Biochemist: A single tryptophan sits in a helix at this site on Mariprofundus acylphosphatase, and the binder is a nanobody.

Target: MSCLLLRIRGRVQGVGFRYYTQAQARMLGITGWVRNMPDGSVETCICGDAEQLASMQAWLAHGPATAHVDHVEVCPAPAQTPSPDFTIT

Starting nanobody: QVQLQESGGGLVQAGSSLRLACAATGSFGSRVIPGWYRQAPGKQRGMVAIIANRNIRIYADSVKGRFTISRDNAKNTVYLQMNSLKPEDTATYYCHAIQRPGGMQPGGSPQYWGQGTQVTVSS

How do they meet?

Structural biologist: All structures and changes in binding here are computed, not measured, and nanobody numbering is sequential. That tryptophan is the target's Trp59. The nanobody lies along its helix, from Ala54 to His62, with CDR2 reaching the strand beyond.

Biochemist: What do M104I and Q111M do in CDR3?

Structural biologist: The variant comes out behind in the prediction. Met104 originally packs against the target's Tyr20 and Ala23, and Gln111 hydrogen-bonds to its Ser55. Methionine cannot replace that bond, but with no reliable pose, the cause stays uncertain.

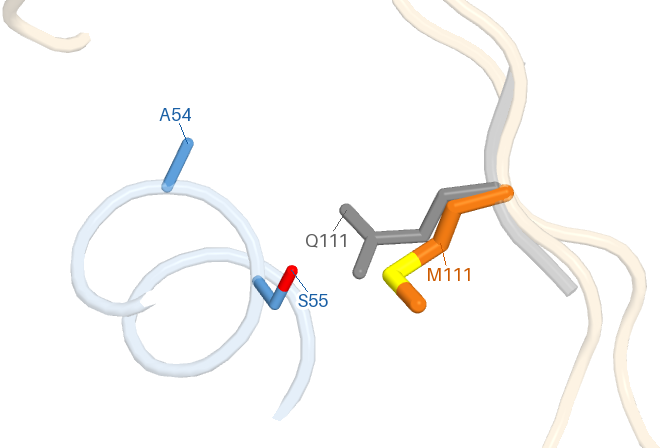
Q111M beside target Ala54 and Ser55, with the old side chain gray, the new orange and target residues blue. Throughout, dashed lines are the polar contacts of just the one model drawn; some don't hold up in repeat predictions, and the text doesn't count them.

Biochemist: And A52S, in CDR2?

Structural biologist: Predicted binding is far stronger, making this the running best. Alanine grazes the target's Ala61, whereas serine rests against it. The pose shifts, and nanobody Tyr37 and Arg54 gain hydrogen bonds to the target backbone at Ala54 and Val69, respectively. One added hydroxyl seems to reseat the interface.

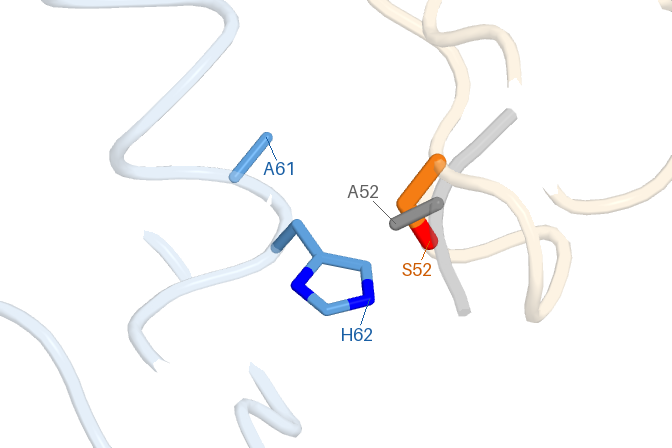
A52S beside target Ala61 and His62.

Biochemist: What about R57T in CDR2, with G103D and G108L in CDR3?

Structural biologist: This comes out behind in the prediction. The replaced residues make little contact, and the new ones only brush the target. The pose shifts, costing Tyr37 its bond and Ile33 its packing on the target's His62, which may outweigh new contacts from framework Gln44.

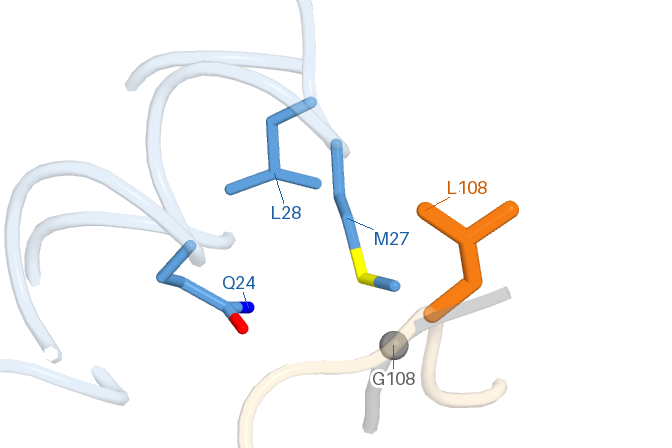
G108L with target Gln24, Met27 and Leu28.

Biochemist: G102A, G107V and S109E, all in CDR3?

Structural biologist: Predicted binding is about level, so the running best stays. In a different pose, Glu109 hydrogen-bonds to the target's Gln24 and Trp59, which serine only skims, while position 102 loses its backbone bond to target Ala65. Gain and loss may cancel.

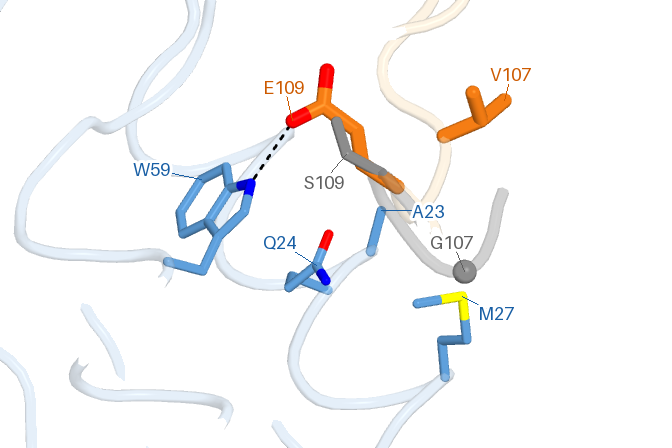
S109E and G107V with target Ala23, Gln24, Met27 and Trp59.

Biochemist: How does I56L fare in CDR2?

Structural biologist: Predicted binding is weaker. Both isomers pack on the target's Asp70, although the nanobody adopts another pose. That contact doesn't explain the decline.

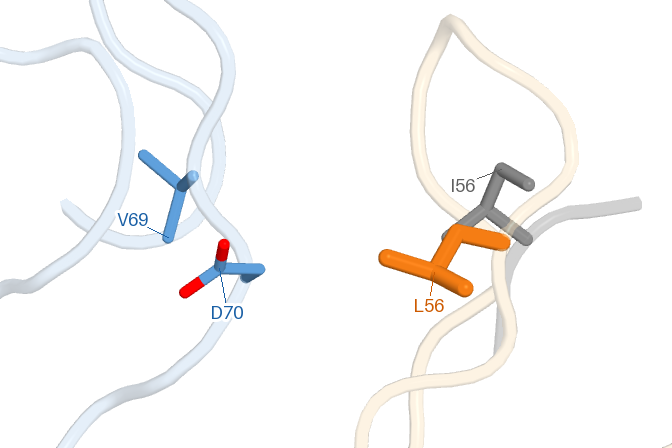
I56L beside target Val69 and Asp70.

Biochemist: And N53G, in the same loop?

Structural biologist: It falls far behind in the prediction. Asn53 only brushes the target's His62, and glycine makes no steady contact. Yet the pose shifts, breaking the salt bridge from nanobody Arg54 to target Asp70 and some packing by Ile33 and Ile58. Asparagine may support the loop's shape, which flexible glycine could loosen.

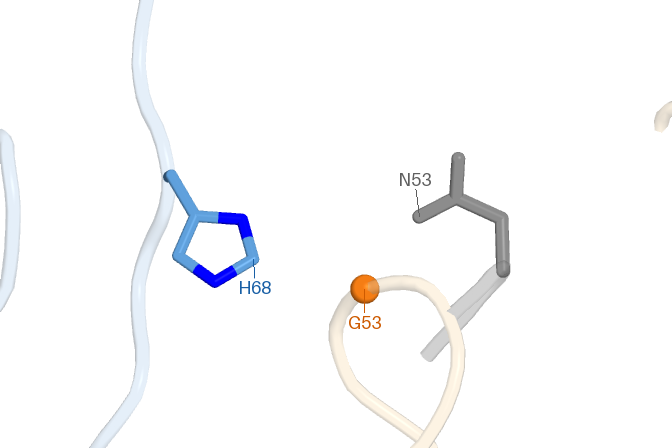
N53G near target His68.

Biochemist: What of R54W in CDR2, with I98E and G102K in CDR3?

Structural biologist: Predicted binding is much weaker, and no dependable pose emerges. Tryptophan cannot reproduce Arg54's salt bridge, glutamate puts charge where Ile98 covers the target's Ala58 and Trp59, and lysine may disturb Gly102's backbone bond. Any could contribute.

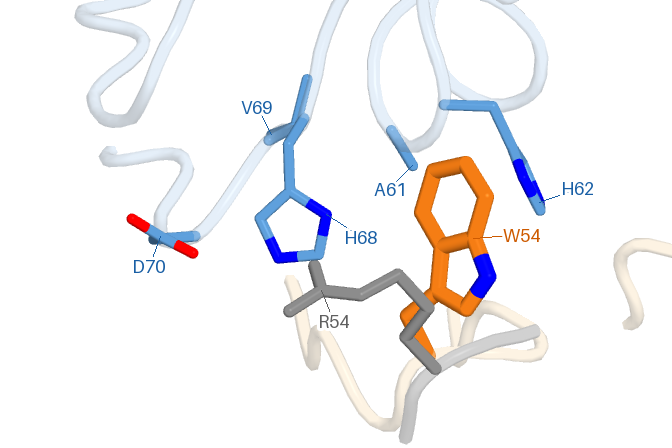
R54W with target His68, Val69 and Asp70.

Biochemist: I50L and S52Q in CDR2, plus P101L in CDR3?

Structural biologist: The prediction puts this far behind. In a different pose, positions 50 and 52 leave the target's Gln57 and Ala61 for His62, while position 101 loses that histidine. Glutamine may be too long for serine's place, though it isn't tested alone.

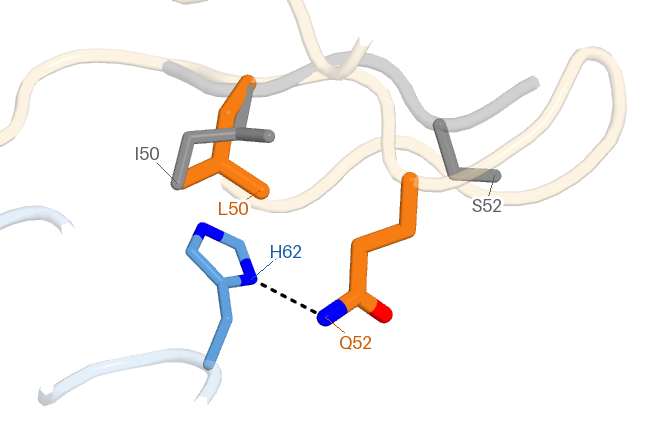
I50L and S52Q beside target His62.

Biochemist: How about I98L, P106G and G108L in CDR3?

Structural biologist: They come out ahead in the prediction and form the new running best. Leu98 keeps isoleucine's contacts with the target's Ala58 and Trp59 and adds Ser55. Leu108 packs against target Met27, which glycine only grazes. Nanobody Arg54 moves its hydrogen bonding to His62. Fuller nonpolar packing plausibly helps, but the credit can't be divided.

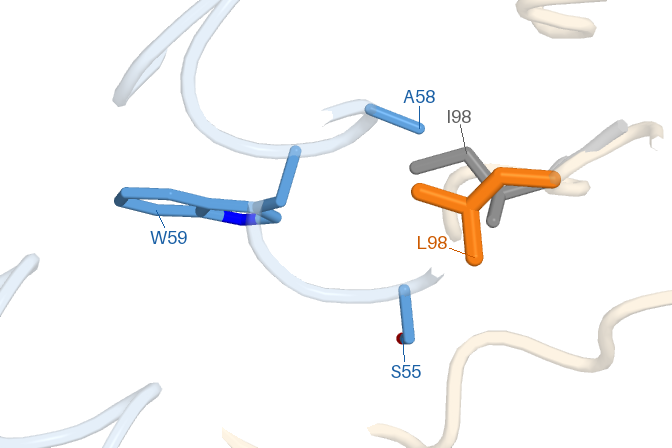
I98L with target Ser55, Ala58 and Trp59.

Biochemist: P101L and S109G, in that same loop?

Structural biologist: Predicted binding is essentially unchanged, and neither is kept. Both positions have little or no contact before or after. The CDR3 backbone gains bonds to the target's Gln24, Trp59 and Ala65, perhaps offset by Leu98 leaving Ser55.

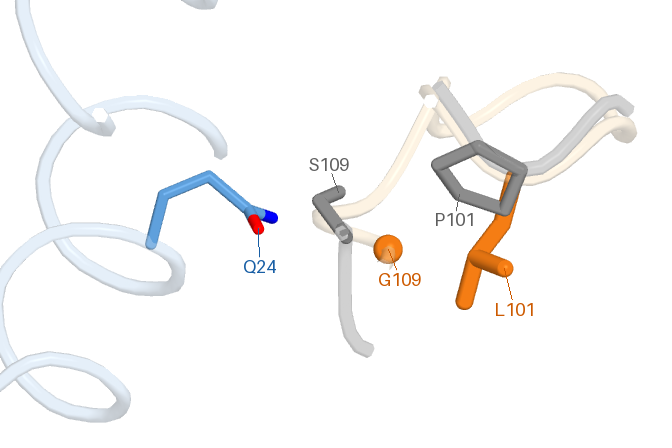
P101L and S109G with target Gln24.

Biochemist: What happens with I56L alongside Q105P in CDR3?

Structural biologist: Predicted binding is stronger, and both join the running best. Position 56 extends from the target's Asp70 to Val69 and His71. Gln105 only skims target Gln24, whereas proline lies against Tyr19 and Tyr20, and nanobody Gly102 regains its backbone bond. Proline suits aromatic surfaces and may stiffen the loop. Since I56L alone fares worse on an earlier design, either proline drives the gain or leucine depends on context.

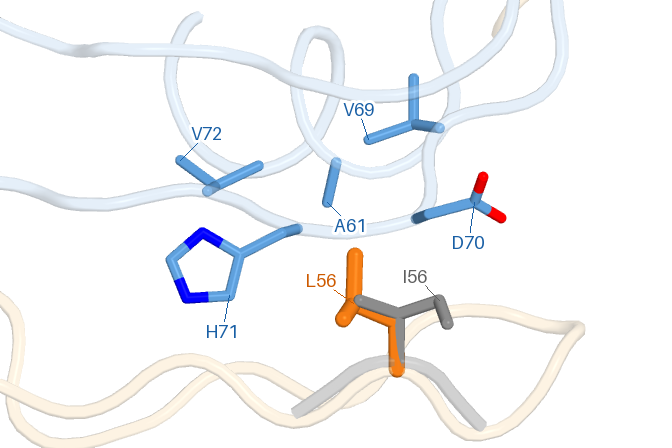
I56L along target Val69, Asp70 and His71.

Biochemist: And L56W with G102S?

Structural biologist: That variant lands far behind in the prediction. Tryptophan trades the target's Val69 and His71 for His68, and serine loses the bond to Ala65. Nanobody Pro101 also leaves target Trp59 and His62, so both loops appear unsettled.

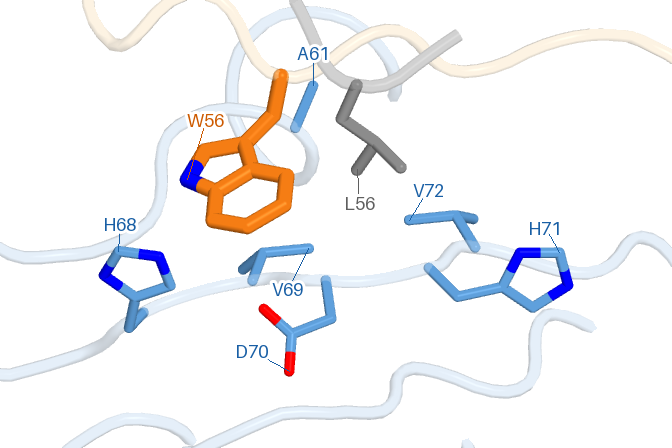
L56W with target His68, Val69, Asp70 and His71.

Biochemist: S52F by itself?

Structural biologist: Predicted binding is far weaker. Serine now just touches the target's Ala61, and phenylalanine yields no trustworthy pose. There is probably too little room for a ring against this helix.

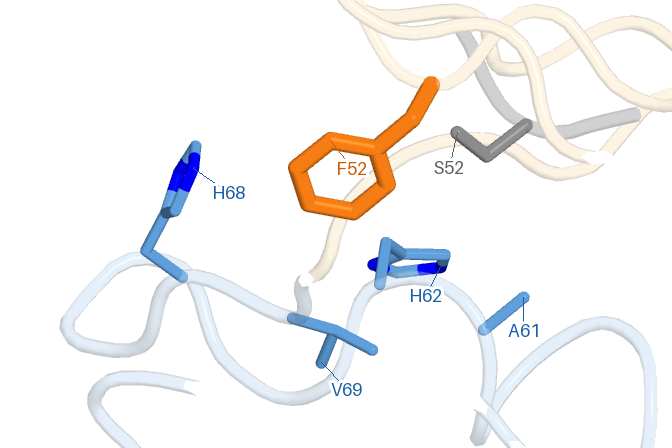
S52F near target Ala61 and His62.

Biochemist: What does L56Y do?

Structural biologist: It comes out well behind in the prediction. Like tryptophan, tyrosine packs on the target's His68 and Asp70, abandoning Val69 and His71. The pose shifts, and nanobody Arg31, Ile33 and Met47 lose helix contacts. A broad ring seems to fit this strand poorly.

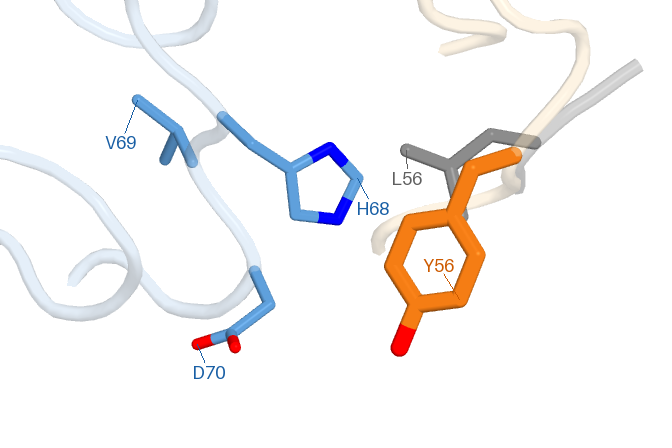
L56Y with target His68, Val69 and Asp70.

Biochemist: I33R in CDR1, together with I50V?

Structural biologist: Predicted binding is much weaker. Arginine keeps Ile33's contact with the target's His62 but loses Ala58, and valine moves from Gln57 to Ala61 and His62. The shifted pose pulls nanobody Tyr37 off target Ala54. A long, charged side chain may suit this alanine-rich face badly, although valine could share the blame.

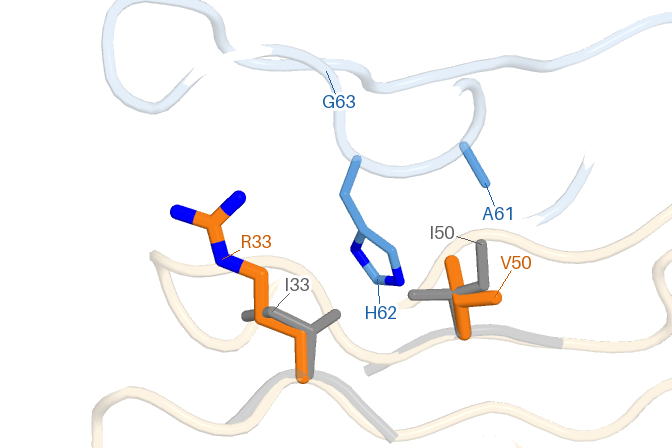
I33R and I50V near target Ala61, His62 and Gly63.

Biochemist: S52I, with H96S and P101A in CDR3?

Structural biologist: These finish far behind in the prediction, without a credible pose. Isoleucine adds bulk at position 52, while the others shrink side chains covering the target's Ala54, Trp59 and His62. Crowding and lost packing are both plausible.

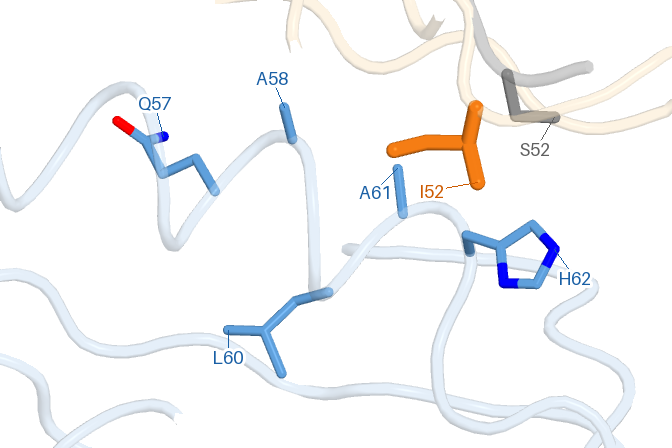
S52I with target Ala58, Ala61 and His62.

Biochemist: And L56F, L98A and G106L?

Structural biologist: Predicted binding is far weaker. Phenylalanine keeps leucine's contacts and adds the target's Ala61 and Val72, and Leu106 reaches its Tyr20. But Ala98 loses target Ser55 and Trp59, and nanobody Tyr37 loses its backbone bond. Gains at the edges may not repay a gap in the middle.

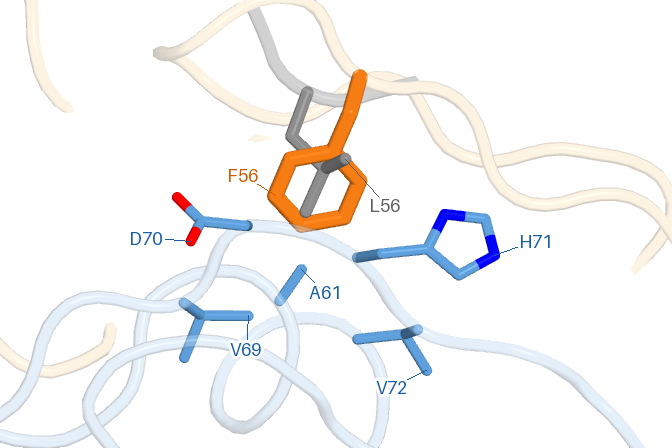
L56F with target Ala61, Val69, Asp70, His71 and Val72.

Biochemist: Which design is best overall?

Structural biologist: The one carrying A52S, I56L, I98L, Q105P, P106G and G108L. It comes out far ahead of the start in the prediction, with a confidently modelled interface.

Its sequence is: QVQLQESGGGLVQAGSSLRLACAATGSFGSRVIPGWYRQAPGKQRGMVAIISNRNLRIYADSVKGRFTISRDNAKNTVYLQMNSLKPEDTATYYCHALQRPGGMPGGLSPQYWGQGTQVTVSS

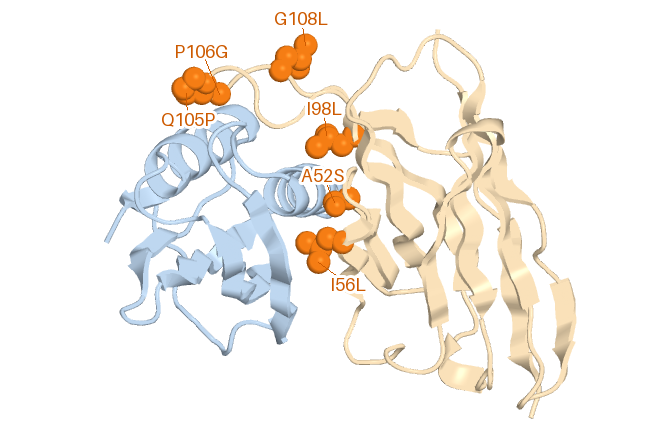
The whole final complex, with the target pale blue, the nanobody pale orange and changed side chains as orange spheres.

Biochemist: So what does this target want?

Structural biologist: The predictions favor close, largely nonpolar coverage of its helix from Ala54 to His62, supplied by nanobody Ile33, Tyr37, Ile50, His96, Leu98 and Pro101. Framework Tyr37, Gln44 and Trp113 add hydrogen bonds.

In CDR2, they favor a small serine at 52, asparagine at 53, arginine at 54 beside the target's His68, and a medium aliphatic side chain at 56 along its strand. In CDR3, the favored combination has glycine at 102, bonding to target Ala65, and proline at 105 against the target's tyrosines.

They argue against bulk at 52, glycine at 53 and aromatic rings at 56. Less certainly, because other mutations accompany them, avoid charge at 33 or 98 and a shortened side chain at 98.